Q: A phenylalanine sits on a strand of our target, an RNA-binding protein from Bacillaceae. What does a nanobody need to bind the surface around it?

The target is: MAGFDLQNSIINNIIKEERFVTVYTTKKGVPIRCKITGNDKFTLLLDVEGKQQLVFKSGISTISAGKQVIKF

The starting nanobody is: QVQLVESGGGLVQPGGSLRLSCAASGFTGVLESLAAAGWFRQAPGQGLEAVAAINRDGDSTYYADSVKGRFTISRDNSKNTLYLQMNSLRAEDTAVYYCAAFKDSVIVIDGDADYWGQGTLVTVSS

Backbone model:
Amino acid sequence: MAGFDLQNSIINNIIKEERFVTVYTTKKGVPIRCKITGNDKFTLLLDVEGKQQLVFKSGISTISAGKQVIKF
Amino acid sequence: QVQLVESGGGLVQPGGSLRLSCAASGFTGVLESLAAAGWFRQAPGQGLEAVAAINRDGDSTYYADSVKGRFTISRDNSKNTLYLQMNSLRAEDTAVYYCAAFKDSVIVIDGDADYWGQGTLVTVSS
Repeated sequence: MAGFDLQNSIINNIIKEERFVTVYTTKKGVPIRCKITGNDKFTLLLDVEGKQQLVFKSGISTISAGKQVIKF
Repeated sequence: QVQLVESGGGLVQPGGSLRLSCAASGFTGVLESLAAAGWFRQAPGQGLEAVAAINRDGDSTYYADSVKGRFTISRDNSKNTLYLQMNSLRAEDTAVYYCAAFKDSVIVIDGDADYWGQGTLVTVSS
């Protein structure tokens, strides 16, 4: 629980500061350069060049925000 | 070829309930083979809105803020059926509801589902 609360706090700060991040998925593909606009228990909402995308956290490998790395 | 067919729409008074079903067909286990499934809706003159989504295992869900606490998405893999239980219905819930399914477990986006049903109309009117 403590690790979940820390990750959640980091993600919420990323949202608040409107930071660009890179989302790496568990399925191979192009990393997603985006802003995070929503954070639910199971999902993130992403703004990808003005388009909303919904991603399940279970499908995310890592999020890179500068030197910060969030591993799922 | 995967097909999705919605049912259960209709006319209901505010405060009422409806249960939508989405039957997936094509082959045995078809719904379980898809990474995610969900419900989208489109009100008259409005864009498409994601209402709820569920992952393959059923342990991760998404709900739009406008329906949280009132709607419940579920799936029955043995019947290849996705459900949306809609309680405490309001006039603003009036829309055509579409079942959608996704091959990619990571991304669920408006209008980009791999498979769509034809839709079922829900009208909430006093």

A: The starting design has no reliably predicted pose. Every structure and binding effect here is computed, not measured. Numbering runs sequentially along each chain, without an antibody scheme, and each design is compared with the best so far, the baseline.

Q: D104E/S105P: keep or toss, binding-wise?

A: Keep; predicted binding improves, making this the baseline. A pose emerges in which CDR3's Glu104 rests against target Lys27. Binder Pro105 meets target Thr25, Lys27 and Gly59, and forms a backbone hydrogen bond with target Phe56. Proline may stiffen the loop and glutamate reaches farther than aspartate, but neither earns separate credit.

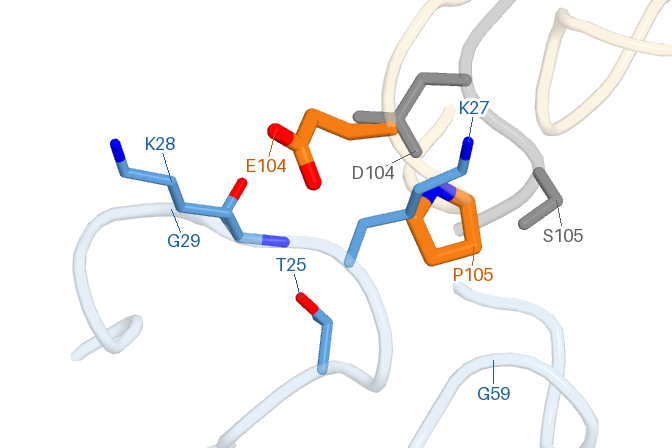
D104E/S105P, with old side chains gray, new ones orange, and target residues including Thr25, Lys27 and Gly59 blue. Here and below, any dashes link polar atoms that lie close in one sampled model; the text counts only contacts that most of the models share.

Q: Would E104L/P105A make the binder better?

A: Probably not; it looks worse in prediction. Without the glutamate and proline that met target Lys27, the pose is uncertain again, suggesting that at least one helps seat CDR3.

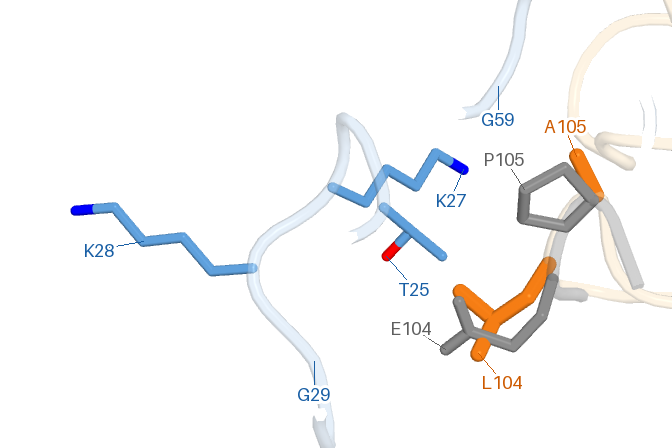
E104L/P105A near target Thr25, Lys27 and Gly59.

Q: Would the A36V/I54D variant outcompete the baseline for the target?

A: No, it is predicted to lose. CDR1's Ala36 lay against target Phe56, CDR2's Ile54 grazed it, and now no dependable pose remains. Crowding by valine or a charge beside the ring could be responsible.

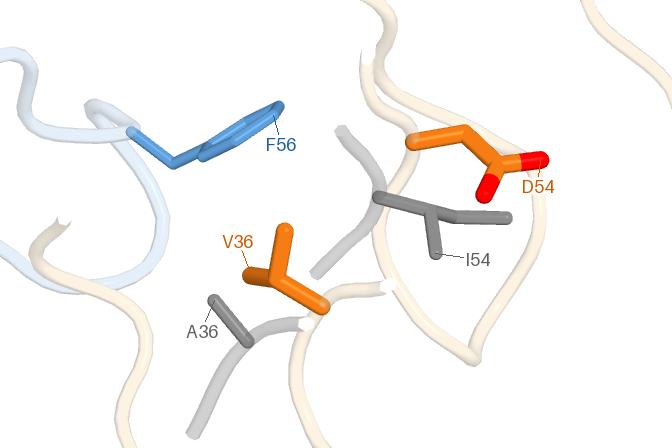
A36V/I54D beside target Phe56.

Q: Would swapping the baseline for D59L/P105L improve our hit?

A: No, it's a lateral change in prediction, so the baseline stays. Binder position 59 skims target Phe42 either way. Binder Leu105 keeps the backbone bond but trades packing against target Thr25 and Lys27 for Phe56, while binder Asn55 loses its hydrogen bond to target Ser58. Proline is apparently replaceable here.

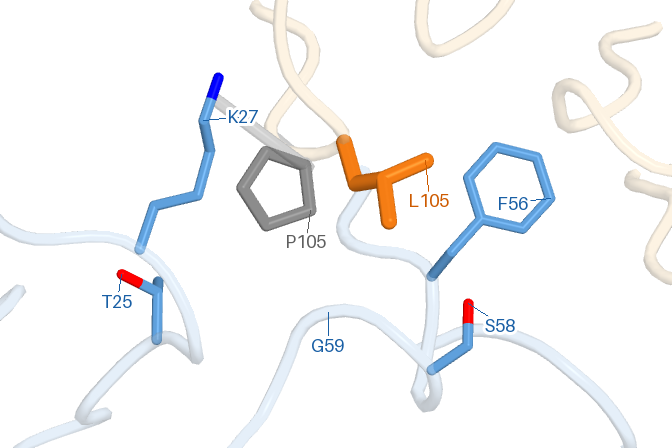
P105L among target Thr25, Lys27, Phe56 and Gly59.

Q: T61F: keep or toss?

A: Keep; computed binding improves. CDR2's Thr61 only brushed target Phe42 and Phe56, whereas the new ring settles against Phe42. Pairing aromatic side chains probably buries more nonpolar surface.

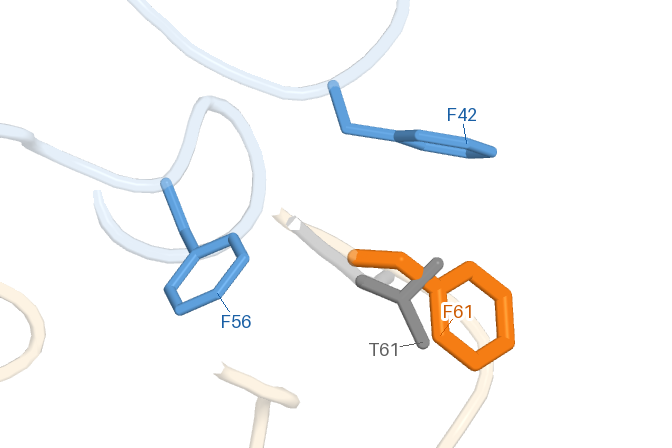
T61F with target Phe42 and Phe56.

Q: Would I107V/I109L make the binder better?

A: Probably not; predicted binding looks unchanged, and the baseline stands. These CDR3 positions keep their backbone hydrogen bonds to target Leu54 and Gln52, as in paired strands. Binder Val107 loses contact with target Phe56, while binder Leu109 adds packing against target Gln52.

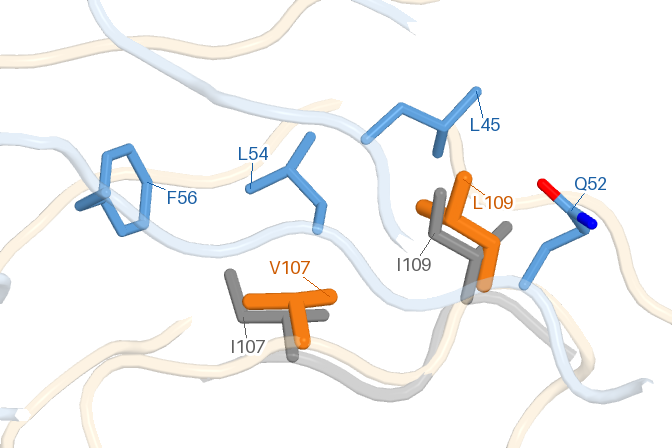
I107V/I109L along target Gln52, Leu54 and Phe56.

Q: Would I107L outcompete the baseline?

A: No, it is expected to lose. Leucine keeps isoleucine's backbone bond and its packing against target Leu54 and Phe56, so the contacts don't explain why. Isoleucine and valine both branch near the backbone, which may better suit a strand.

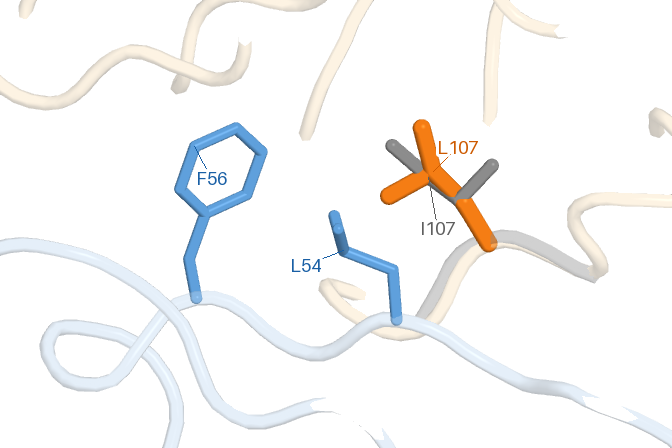
I107L against target Leu54 and Phe56.

Q: Would switching to Y62I/I109E improve our hit?

A: No, a large predicted setback, with no trustworthy pose. Binder Tyr62 and Ile109 both covered target Leu54. Losing a ring or bringing charge to that greasy patch could each hurt.

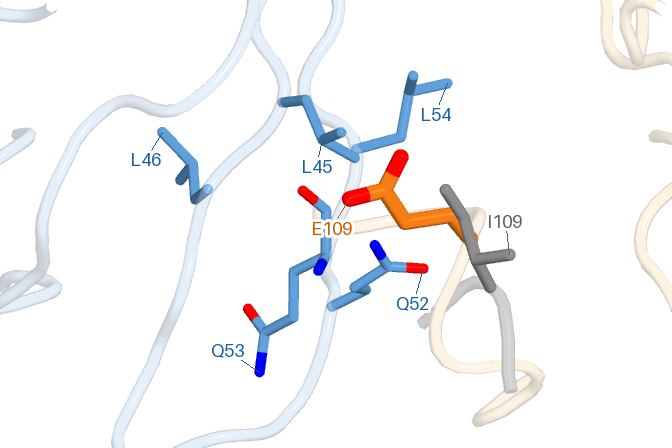
I109E, laid onto the earlier design's pose, near target Gln52 and Leu54.

Q: I54Y/Y62L: keep or toss?

A: Toss; modelled binding worsens sharply, and the pose is unresolved. Binder Tyr62 gives up the ring that met target Leu54, while a bulkier residue replaces binder Ile54 beside target Phe56. Both designs removing that ring fare badly, though neither isolates it.

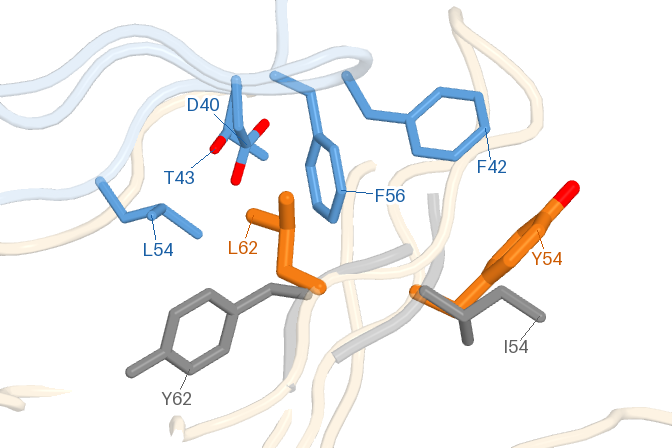
I54Y/Y62L, laid onto the earlier design's pose, near target Leu54 and Phe56.

Q: Would S33W/I54M make the binder better?

A: Probably not; the prediction looks worse. CDR1's Ser33 had no steady contact, and tryptophan merely grazes target Lys27. Methionine, like isoleucine, hardly reaches target Phe56. Binder Arg56 now approaches target Lys27, so repulsion between positive charges may contribute.

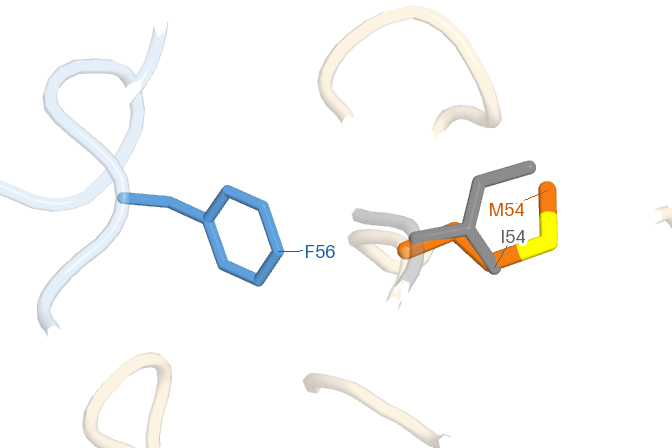
I54M beside target Phe56.

Q: Would I109L alone outcompete the baseline?

A: Plausibly not; they are predicted to be evenly matched, so isoleucine stays. Both residues bond to the backbone of target Gln52 and lean on target Leu54. Binder Pro105 picks up contact with target Lys27, without evident benefit.

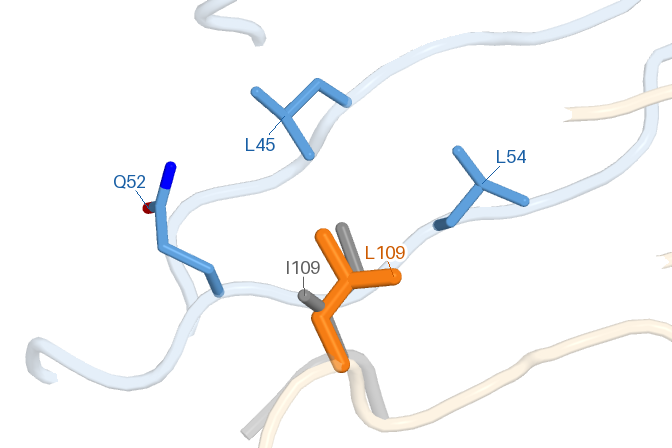
I109L near target Leu45, Gln52 and Leu54.

Q: Would swapping in N55S improve our hit?

A: No, a predicted setback, leaving no clear pose. CDR2's Asn55 touched target Phe56 and hydrogen-bonded to target Ser58. Serine may be too short to fill that place.

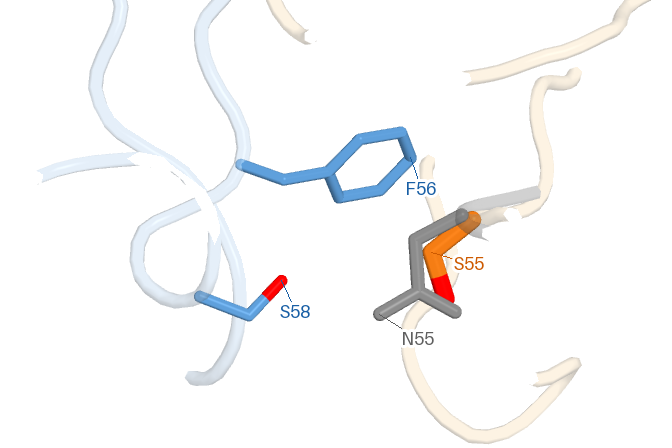
N55S with target Phe56 and Ser58.

Q: R56E/I109L: keep or toss?

A: Keep both; predicted binding improves. Binder Arg56 had no steady partner, but glutamate forms a salt bridge with target Lys27. Binder Ala35 and Pro105 also gain packing against that lysine, and binder Glu104 hydrogen-bonds to target Thr25. I109L preserves its contacts and was neutral alone, so the charge reversal likely drives the gain.

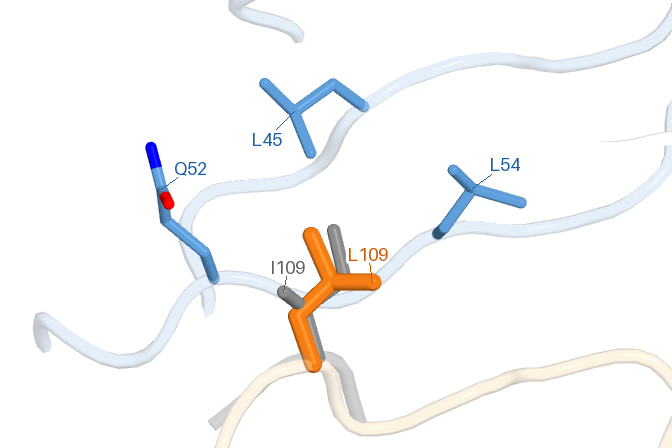
I109L beside target Gln52 and Leu54.

Q: Would Y62F/V108S make the binder better?

A: Probably, yes; it is computed to bind better and becomes the baseline. Binder Phe62 keeps a ring on target Leu54. Binder Val108 pressed against target Gln53, whereas serine only skims it and neighbouring Gln52. These contacts don't explain the gain or show which mutation supplies it.

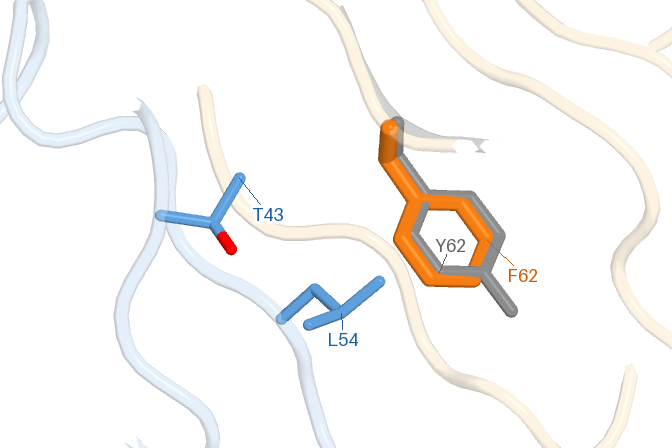
Y62F near target Thr43 and Leu54.

Q: Would I54L/N55Q outcompete the baseline?

A: No, it is predicted to lose heavily. Yet the leucine still grazes target Phe56, and glutamine retains asparagine's contacts. Binder Asp57 and Ser60 even add hydrogen bonds to target Ser58, and binder Phe62 reaches target Phe56. The contacts leave this loss unexplained.

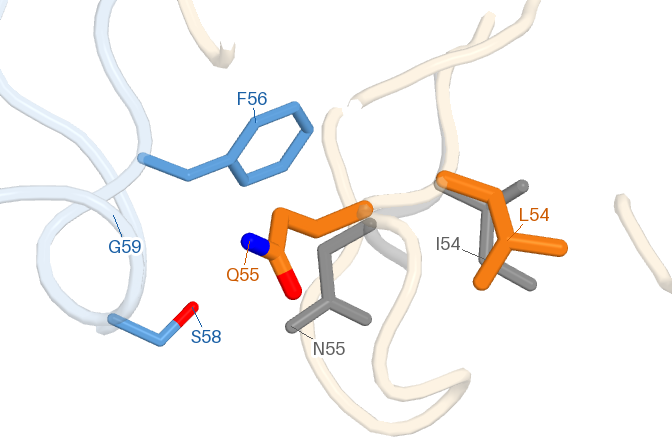
I54L/N55Q by target Phe56 and Ser58.

Q: Would moving to I107G/L109N improve our hit?

A: No, a major setback in prediction, without a settled pose. Binder Ile107 and Leu109 paired with the target strand and covered its Phe56, Leu54 and Gln52. Flexible glycine and polar asparagine probably undermine that pairing and its hydrophobic cover.

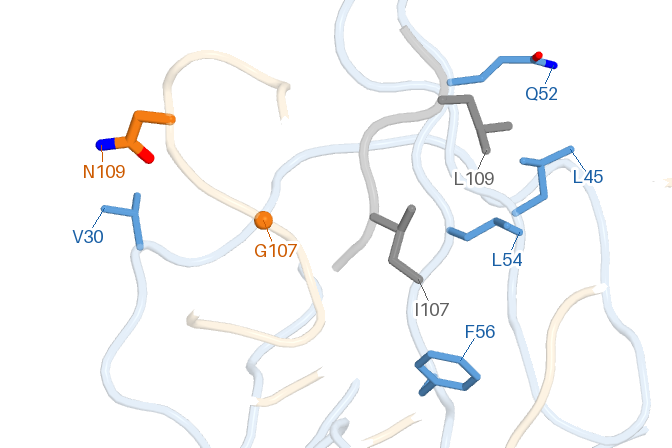
I107G/L109N, laid onto the earlier design's pose, along target Gln52, Leu54 and Phe56.

Q: A35G: keep or toss?

A: Keep; modelled binding improves. CDR1's Ala35 sat against target Lys27. Glycine scarcely touches it, but the backbone of binder Ser33 now hydrogen-bonds to that lysine. Removing the methyl group may provide the necessary room or flexibility.

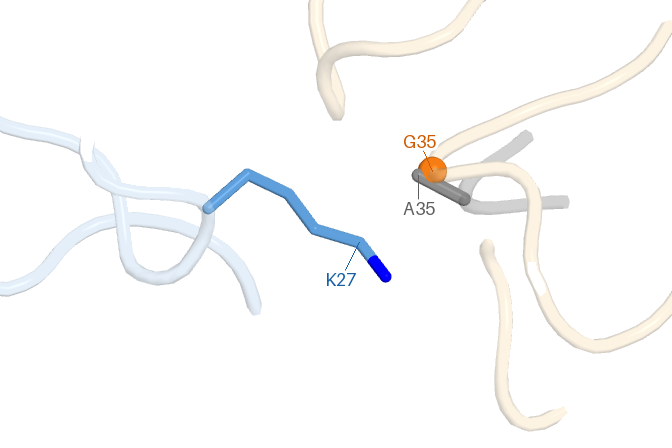
A35G beside target Lys27.

Q: Which design is best overall?

A: The one carrying A35G/R56E/T61F/Y62F/D104E/S105P/V108S/I109L. It is predicted to bind far better than the start, with a confidently modelled interface.

Its sequence is: QVQLVESGGGLVQPGGSLRLSCAASGFTGVLESLGAAGWFRQAPGQGLEAVAAINEDGDSFFYADSVKGRFTISRDNSKNTLYLQMNSLRAEDTAVYYCAAFKEPVISLDGDADYWGQGTLVTVSS

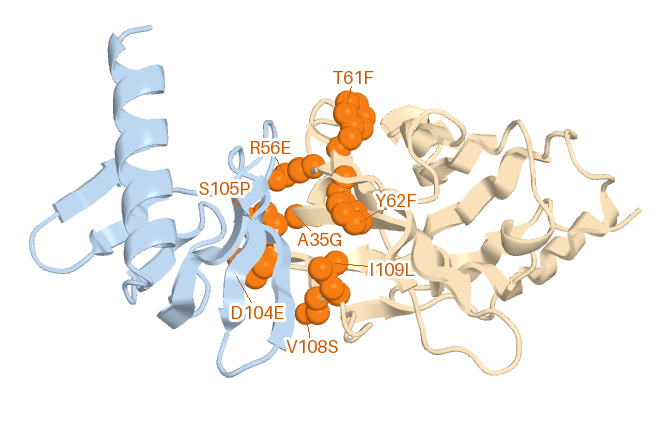
The final complex, with the target pale blue, the binder pale orange, and side chains that differ from the start as orange spheres.

Q: What does this target want from a binder?

A: The predictions favor a CDR3 whose backbone pairs with target Gln52, Leu54 and Phe56. On the binder, that suits proline at 105, though leucine seems tolerated, isoleucine or perhaps valine at 107, and leucine or isoleucine at 109.

They also favor aromatic rings at binder positions 61 and 62, over target Phe42 and Leu54, with binder Ala36 and Asn55 retained against target Phe56. Around target Lys27, they prefer binder glutamates at 56 and 104 and glycine at 35.

They disfavor leucine at binder position 107 and serine at 55. Less certainly, since those mutations come in pairs, they argue against replacing binder Ile54, removing the ring at 62, placing positive charge near target Lys27, or putting glycine, polar or charged residues where CDR3 covers target Leu54 and Phe56.